# Fitting a nanobody to the exposed strands of a bacterial methyltransferase domain

The site on this methyltransferase domain-containing protein from Gammaproteobacteria posed a problem of mixed chemistry. Its strands and loops set acidic side chains beside hydrophobic ones, so a binder had to cover greasy surface without stranding charges away from water. The structures and binding outcomes described here all came from prediction, and none was measured.

Target sequence: MSSFSIAWLDLREGSDFAARDKTLVTQALNWLGQATDRVSPDRIIVDLGAGTGSTLRALSKLGANNIVWRLVDLDEKLLDEALRRHGKNCLIEDYQADLTIIEELPLTGAHIVSASALFDLASSTFIDALVARLDARKTAVYAALNYDGTTTWSPAHPLDEKVLTAFNQDQHRDKGFGPALGPDCTGYLQKALENNGYAVTIQPSPWQLAAKDHAMLTELINGIAAAVSEGYGLTAQALEDWKNFRIANVAEGNCTVGHWDLLALPR

Starting nanobody (VHH), 115 residues: EVQLVESGGGLVQAGESLRLSCAASGSSLKIFLWGWYRQPPGKQREGVAAISSMDGTMYAESVKGRFAISKANAKNTVYLQMNSLRPEDTAVYYCKVSTYVGDYWGQGTQVTVSS

Predicted starting complex, target first:
Amino acid sequence: MSSFSIAWLDLREGSDFAARDKTLVTQALNWLGQATDRVSPDRIIVDLGAGTGSTLRALSKLGANNIVWRLVDLDEKLLDEALRRHGKNCLIEDYQADLTIIEELPLTGAHIVSASALFDLASSTFIDALVARLDARKTAVYAALNYDGTTTWSPAHPLDEKVLTAFNQDQHRDKGFGPALGPDCTGYLQKALENNGYAVTIQPSPWQLAAKDHAMLTELINGIAAAVSEGYGLTAQALEDWKNFRIANVAEGNCTVGHWDLLALPR
Amino acid sequence: EVQLVESGGGLVQAGESLRLSCAASGSSLKIFLWGWYRQPPGKQREGVAAISSMDGTMYAESVKGRFAISKANAKNTVYLQMNSLRPEDTAVYYCKVSTYVGDYWGQGTQVTVSS
């Protein structure tokens, strides 16, 4: 799995929090309180692909407390940063681990397994193996910010649809978990969890990016252009024209990137 | 394998104090969390307090302000200072450590608070 820079994670975090569906978080935290005794340090959330702790911060802003956080990431530098930021104020267990080695994930005793911006990178094989490890009677799943395959721009450009189609095809490439589900991840995860006995709720969580988000828009545009630069039937000139148009319109345009949030509760 | 030895329990009167200790020995595994749990007579085991390697703490609501958890890293020992004890604090108290490979529990020490 490739590591993400702290700068990028920090840059996107405000938009992630704004997009994140608050009703699913509230429902998850209410369930967590009902599923544990009221005062136990046994309230355990395992955050997969935790990075610097953005999910910890988001849930804490929304009222999560008395949580033992199991932060799991391959990148030790991201985990070290999470500990630096939060270790004196939160109970954190930092697990440097390869998420694809399912047997070694610290899922025992977990009340919630969470992941943000992870499952669109995942294969069906990864999801099946993860779900098979879950105790559907005791462990909830909270999966946030899963790309849904839609990106809408204003003003429009004639190549927007071709670029989007190419980008969505690229999202199926193996990104470290096997062939990725990309925009198909939420539907697949929902069915896998329902077949394992969960009650699943899904809510939209789109990024809604405008002029104030110019740094993030610039990184998004550059990232899309890089991802579709070879093998998708766009000439280098056509892609450069699209990229220049998008950059030129960052100050006055907008972009909506579709995502789903999912909550799976034990029945 | 980590071995845990609790000490400091006993019989006290309401309003008095006790200090529990839990010393870890054995494997040099990194300990993420130290926890104190208790099992009152006829009831399920419940969490009391926890402290992380970074000194983050958590307390059960029923003991906040009366109990304090601390650790001595050089002695590989965690403490529970229990002040203003009440009869409802009567329980077997257990030490727990959480490590990279799993959780370990002590044998328990009896605390009895008479009215």

Residues are numbered sequentially along each chain, without an antibody numbering scheme. Every mutation was made in the nanobody, on the best design so far, called the template.

At the start, CDR1 lay against the target's strands, and CDR2 met the loops containing Asn66 and Gly87. The binder's framework Tyr37 and CDR3 Lys96 engaged the target's Asp42, through a hydrogen bond and a salt bridge respectively.

## 1. Lys30 to Arg

Lys30, in CDR1, formed a salt bridge with the target's Asp94. Predicted binding with arginine was better than that of the starting design, and the variant became the template. The salt bridge remained, perhaps with better geometry, since a guanidinium group reaches further and pairs well with a carboxylate.

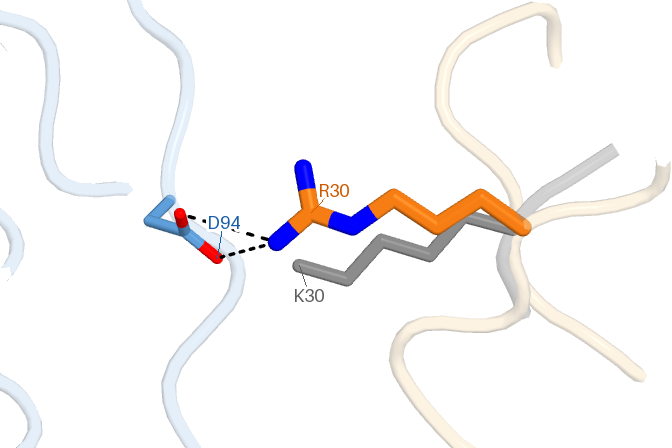
Lys30 to Arg beside the target's Asp94, with the old side chain gray, the new one orange and target residues blue. Here and below, any dashes link polar atoms that lie close in one sampled model; the text goes by what most predictions agree on, which may be fewer bonds.

## 2. Arg30 to Val

Arg30 carried the salt bridge to the target's Asp94. With valine, the binder was predicted to hold the target far less firmly, and the template stood. No reliable bound arrangement emerged. Valine is short and uncharged, so losing the ion pair was the likely cause.

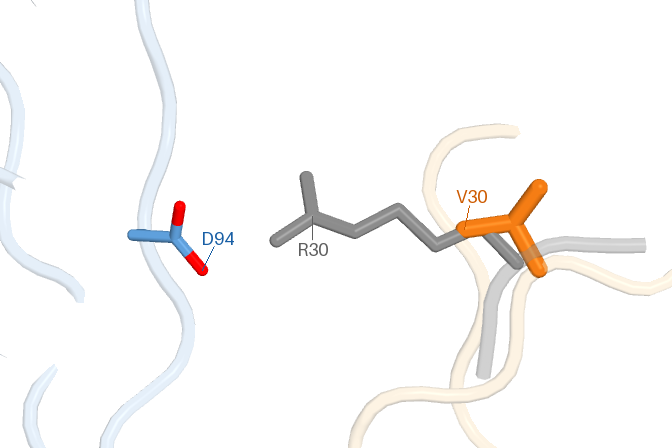
Arg30 to Val, overlaid on the earlier design's pose, near the target's Asp94.

## 3. Phe32 to Leu and Gly56 to Ala

Phe32, in CDR1, rested on the target's Glu93, Asp94 and Tyr95, while Gly56, in CDR2, only grazed Gly87, Lys88, Cys90 and Leu91. The pair was expected to improve binding greatly, and both mutations entered the template.

Leu32 gave up the target's Asp94, but Ala56 settled against Lys88 and Cys90, its methyl group plausibly filling a gap. In CDR3, Ser98 gained a hydrogen bond to the target's Glu93, and Asp103 a salt bridge to Arg70. Neither mutation could be credited alone.

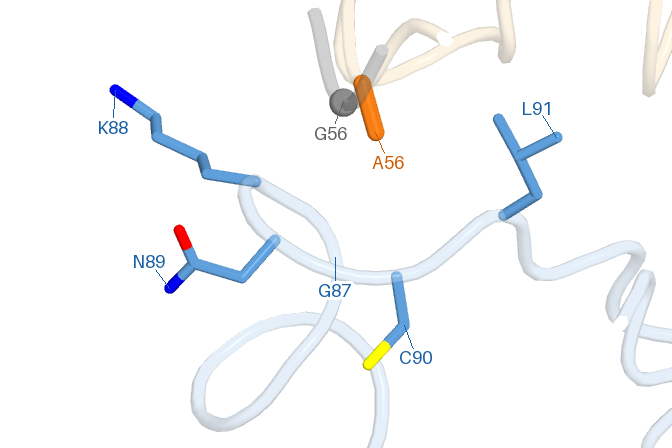
Gly56 to Ala beside target residues Gly87 through Leu91.

## 4. Leu33 to Tyr and Met58 to Ser

Leu33, in CDR1, sat on the target's Val68, Leu91 and Glu93; Met58, in CDR2, covered Pro41, Asn66 and Leu91. Computed binding decreased sharply, and both mutations were discarded. The complex could not be modelled with confidence. Tyrosine may have crowded the hydrophobic patch, or serine may have left it uncovered.

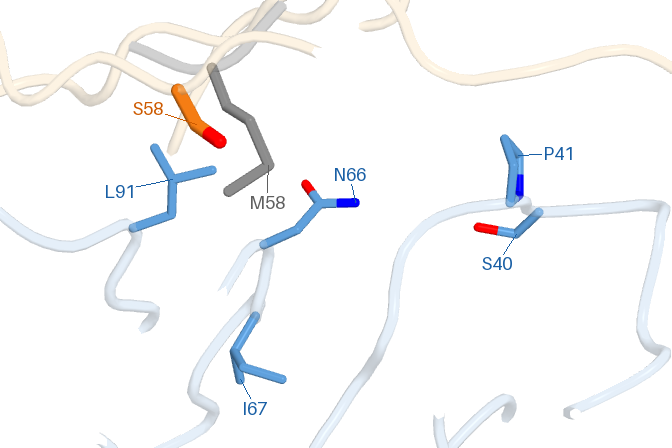
Met58 to Ser near the target's Pro41, Asn66, Ile67 and Leu91.

## 5. Ser52 to Ile and Ser98 to Tyr

Ser52, in CDR2, brushed the target's Gly87, Leu91 and Ile92, and Ser98 hydrogen-bonded to Glu93. With both mutations installed, the design was predicted to be a far inferior binder and was dropped. Its placement on the target was uncertain. Either larger side chain might have lacked room.

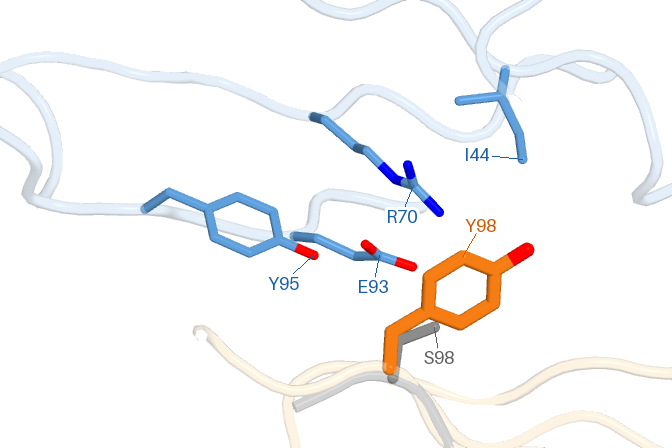
Ser98 to Tyr, overlaid on the earlier design's pose, near the target's Ile44, Arg70, Glu93 and Tyr95.

## 6. Leu32 to Phe and Met58 to Gln

Leu32 touched the target's Glu93 and Tyr95, and Met58 lay over Pro41, Asn66 and Leu91. The predicted effect on binding was favorable, and this variant became the template.

Phe32 regained the target's Asp94. Gln58 kept Asn66 and Leu91 and added a hydrogen bond to the Ile67 backbone, as suits a side chain of about methionine's length with a polar tip. The binder's Met54 reached the target's Leu83, while the salt bridge from Asp103 disappeared. Either mutation could have supplied the gain.

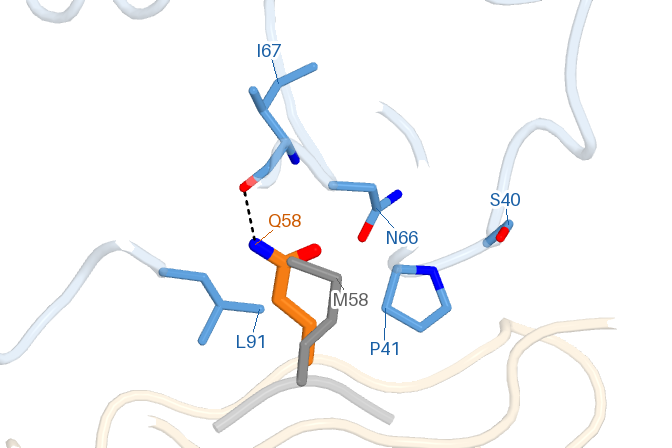
Met58 to Gln near the target's Pro41, Asn66, Ile67 and Leu91.

## 7. Phe32 to Leu and Met54 to Gly

Phe32 spanned the target's Glu93 to Tyr95, and Met54, in CDR2, leaned on Leu83 and Gly87. Predicted binding was worse than that of the template, which was retained.

Leu32 lost the target's Asp94, and Gly54 only skimmed Gly87 and Lys88. The binder's Ser52 and Ala56 picked up the target's Leu91 and the Asp103 salt bridge returned, but these apparently did not repay the lost packing.

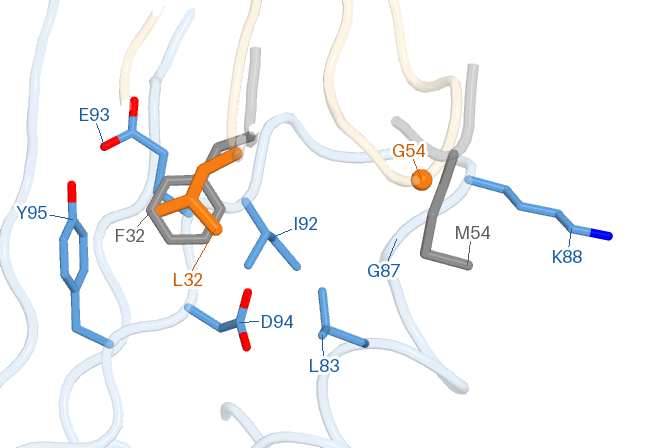
Phe32 to Leu and Met54 to Gly, with the target's Leu83, Gly87, Lys88 and Ile92 through Tyr95.

## 8. Met54 to Gly and Thr99 to Ile

Met54 contacted the target's Leu83 and Gly87, while Thr99, in CDR3, hardly reached Tyr95. With these mutations, the modelled binder held the target far less firmly, and neither was kept.

Gly54 again left the target's Leu83, and Ile99 added no real contact. The binder's Asp103 also came close to the target's Glu93, so charge repulsion may have compounded the loss.

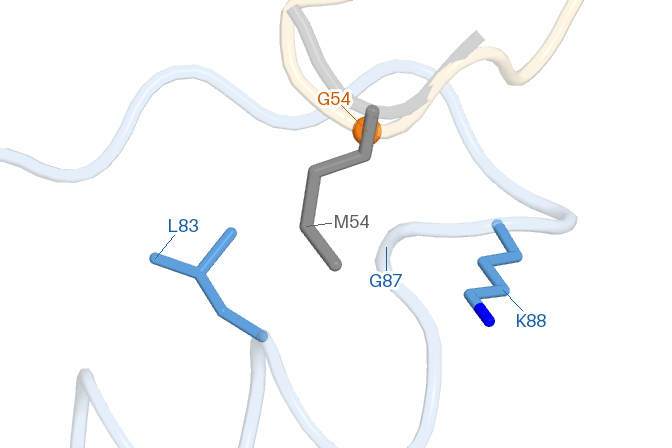
Met54 to Gly beside the target's Leu83, Gly87 and Lys88.

## 9. Phe32 to Leu and Ser98 to Thr

Phe32 covered the target's Glu93 to Tyr95, and Ser98 donated a hydrogen bond to Glu93. The pair was expected to weaken binding and was set aside.

Leu32 lost the target's Asp94, and Thr98 touched Glu93 without hydrogen bonding, perhaps because its methyl group turned the hydroxyl away. The binder's Met54 lost Leu83 and Gln58 lost its backbone bond, suggesting a wider shift.

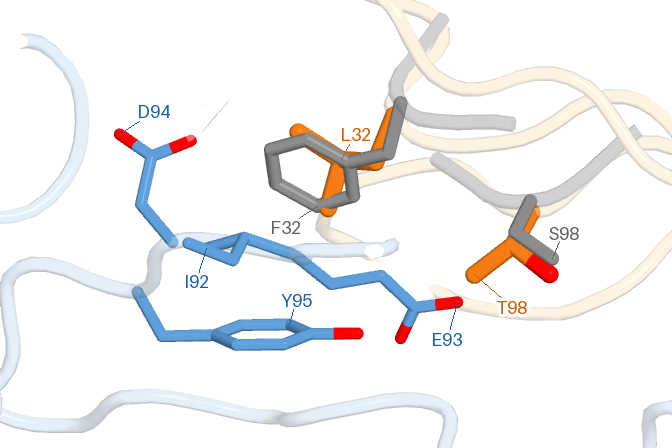
Phe32 to Leu and Ser98 to Thr along the target's Ile92 through Tyr95.

## 10. Ser52 to Ala and Met54 to Gly

Ser52 lightly touched the target's Gly87 and Leu91, and Met54 rested on Leu83 and Gly87. Computed binding fell steeply, leaving the template unchanged.

Ala52 met the target's Leu91, while Gly54 and Ala56 formed backbone hydrogen bonds with Lys88 and Gly87 respectively. These seemed a poor exchange for methionine's hydrophobic contact with Leu83, although the binder's Leu33 also lost Glu93.

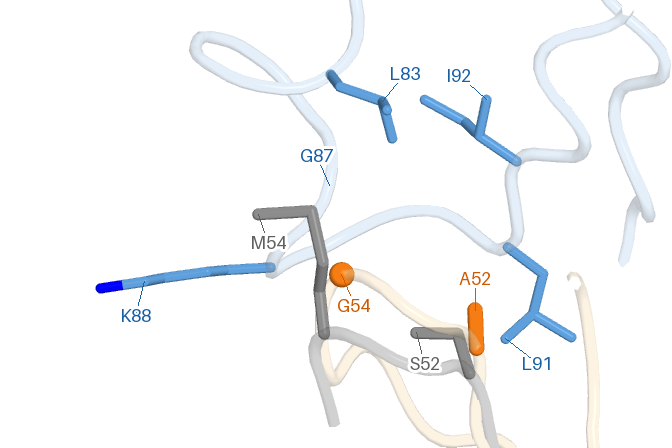
Met54 to Gly and Ser52 to Ala, with the target's Leu83, Gly87, Lys88, Leu91 and Ile92.

## 11. Phe32 to Met and Leu33 to Phe

Phe32 lay along the target's Glu93 to Tyr95, and Leu33 against Val68, Leu91 and Glu93. The resulting design was predicted to be a much poorer binder and was not kept.

Met32 retained only the target's Glu93, and Phe33 lost Leu91. Both positions stayed hydrophobic, so shape probably mattered as well as greasiness.

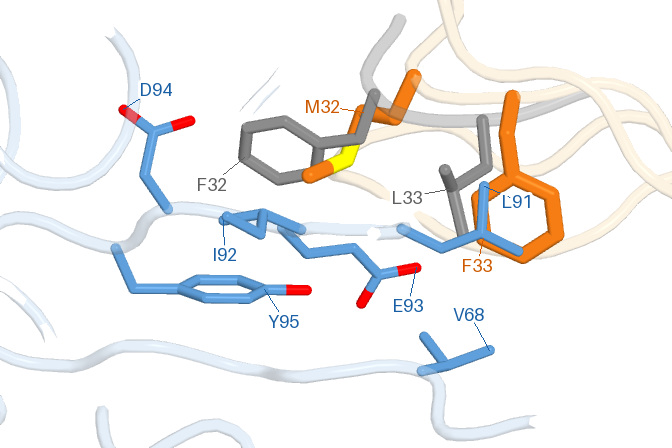
Leu33 to Phe and Phe32 to Met against the target's Val68 and Leu91 through Tyr95.

## 12. Arg30 to Ser and Phe32 to Ser

Arg30 paired with the target's Asp94, and Phe32 covered that residue and its neighbors. The predicted effect on binding was strongly unfavorable, and the template stood.

Ser30 made no stable contact, and Ser32 reached only the target's Glu93. A new hydrogen bond there apparently could not replace both an ion pair and a ring.

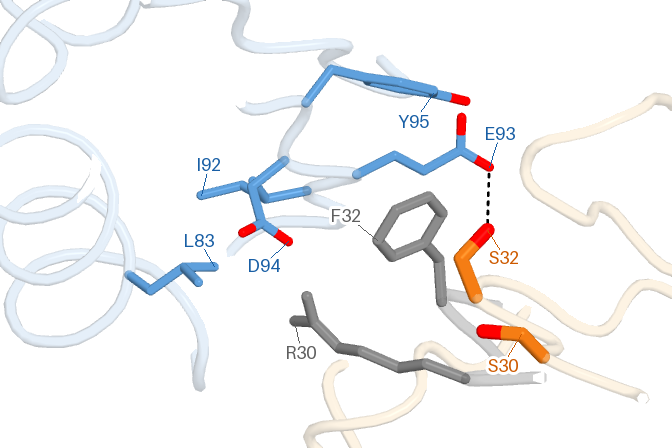
Phe32 to Ser and Arg30 to Ser, with the target's Leu83 and Ile92 through Tyr95.

## 13. Gln58 to Phe and Tyr100 to Ile

Gln58 touched the target's Asn66 and Leu91 and bonded to the Ile67 backbone. Tyr100, in CDR3, lay on Tyr95 and bonded to the Gln96 backbone. Predicted binding was on par with that of the template, which stayed in place.

Phe58 covered the target's Pro41 and Asn66, and Ile100 kept Tyr95. Both hydrogen bonds vanished, so they were either modest contributors or offset by nonpolar contact.

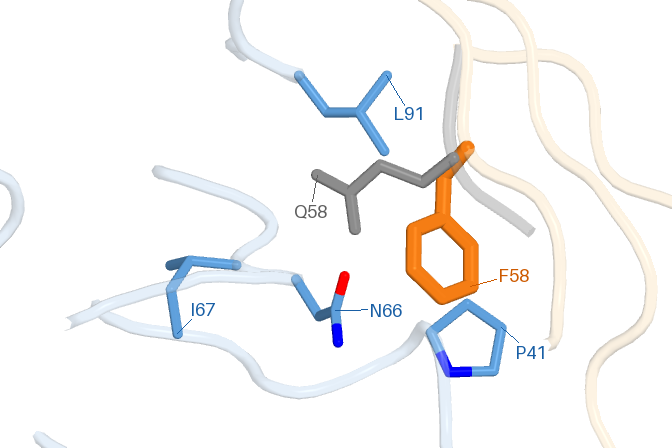
Gln58 to Phe near the target's Pro41, Asn66, Ile67 and Leu91.

## 14. Leu33 to Met

Leu33 nestled against the target's Val68, Leu91 and Glu93. With methionine, the binder was predicted to hold the target about as firmly, and leucine was retained.

Met33 kept the same partners, probably because it is flexible and similar in volume. A like-charge approach between the binder's Glu46 and the target's Asp37 disappeared, without evident benefit.

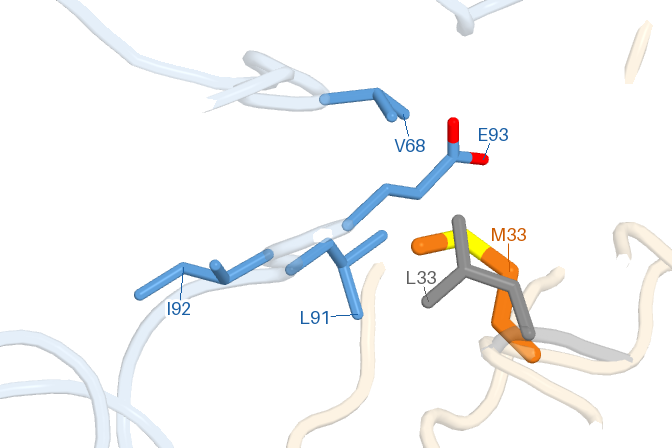
Leu33 to Met against the target's Val68, Leu91, Ile92 and Glu93.

## 15. Phe32 to Asn and Gln58 to Asp

Phe32 rested on the target's Glu93 to Tyr95, while Gln58 met Asn66, Leu91 and the Ile67 backbone. The pair was expected to weaken binding severely and was discarded.

Asn32 kept only the target's Glu93, and Asp58 traded the backbone bond for one with Asn66. The binder's Tyr100 gained a hydrogen bond to Asp94 and the Asp103 salt bridge returned, but Arg30 lost its own. A loosened CDR1 was one plausible cause.

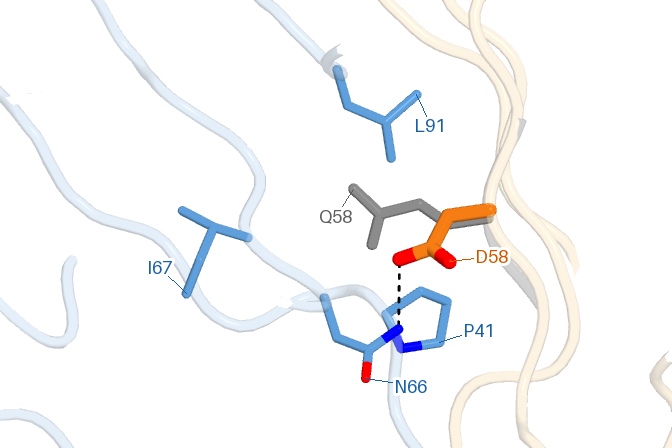
Gln58 to Asp near the target's Pro41, Asn66, Ile67 and Leu91.

## 16. Leu33 to Pro

Leu33 covered the target's Val68, Leu91 and Glu93. Computed binding showed a large decrease with proline, which was not kept. No dependable complex was obtained. Proline has little reach and restricts the backbone, so it may have distorted CDR1.

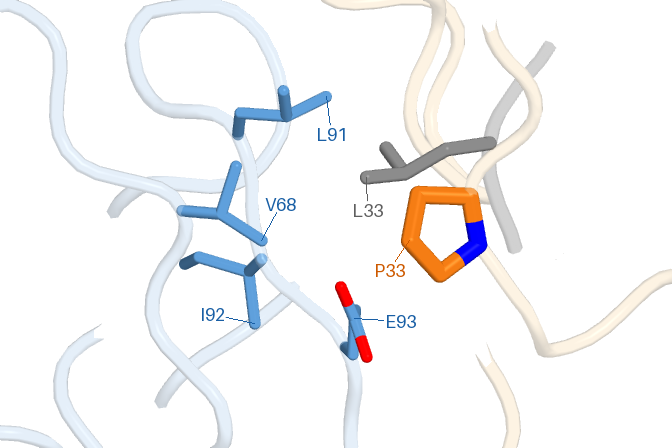
Leu33 to Pro beside the target's Val68, Leu91, Ile92 and Glu93.

## 17. Arg30 to Trp and Ser98 to Leu

Arg30 and Ser98 engaged the target's Asp94 and Glu93 respectively. With both replaced, the design was predicted to be a far inferior binder, and the template stood. The binding mode was unresolved, plausibly because both carboxylates now faced bulky hydrophobic groups.

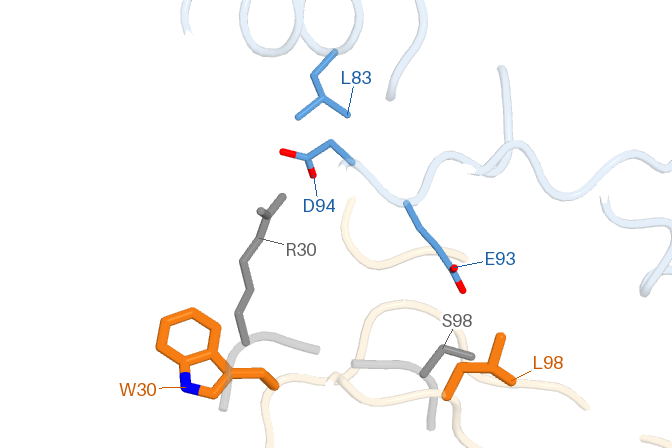
Ser98 to Leu and Arg30 to Trp near the target's Leu83, Glu93 and Asp94.

## What this target wants from a binder

The best design was the template from step 6, carrying Lys30 to Arg, Gly56 to Ala and Met58 to Gln. Its interface was confidently modelled, and its predicted binding was far better than that of the start.

Final sequence: EVQLVESGGGLVQAGESLRLSCAASGSSLRIFLWGWYRQPPGKQREGVAAISSMDATQYAESVKGRFAISKANAKNTVYLQMNSLRPEDTAVYYCKVSTYVGDYWGQGTQVTVSS

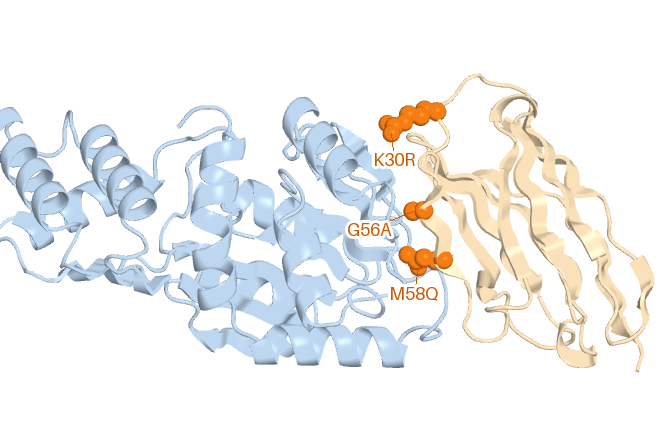
The final complex, with the target pale blue, the binder pale orange and side chains that differ from the start as orange spheres.

The predictions favored polar partners for the target's acids. The clearest case was a positive charge at binder position 30, preferably arginine, facing Asp94. Small, hydroxyl-bearing Ser98 suited Glu93, while Tyr37 and Lys96 served Asp42 but were never varied.

For packing, they favored leucine or methionine at binder position 33, over the target's Val68 and Leu91. Evidence from paired mutations supported Phe32 along the strand, with leucine workable, as well as Met54 toward Leu83 and Ala56 against the Lys88 loop. Position 58 accepted glutamine, methionine or phenylalanine.

The predictions argued most directly against valine at binder position 30 and proline at 33. Aromatics at 33, small polar residues at 32 or 58, glycine at 54 and anything larger than serine at 98 appeared only in losing pairs, making them suspect rather than individually excluded.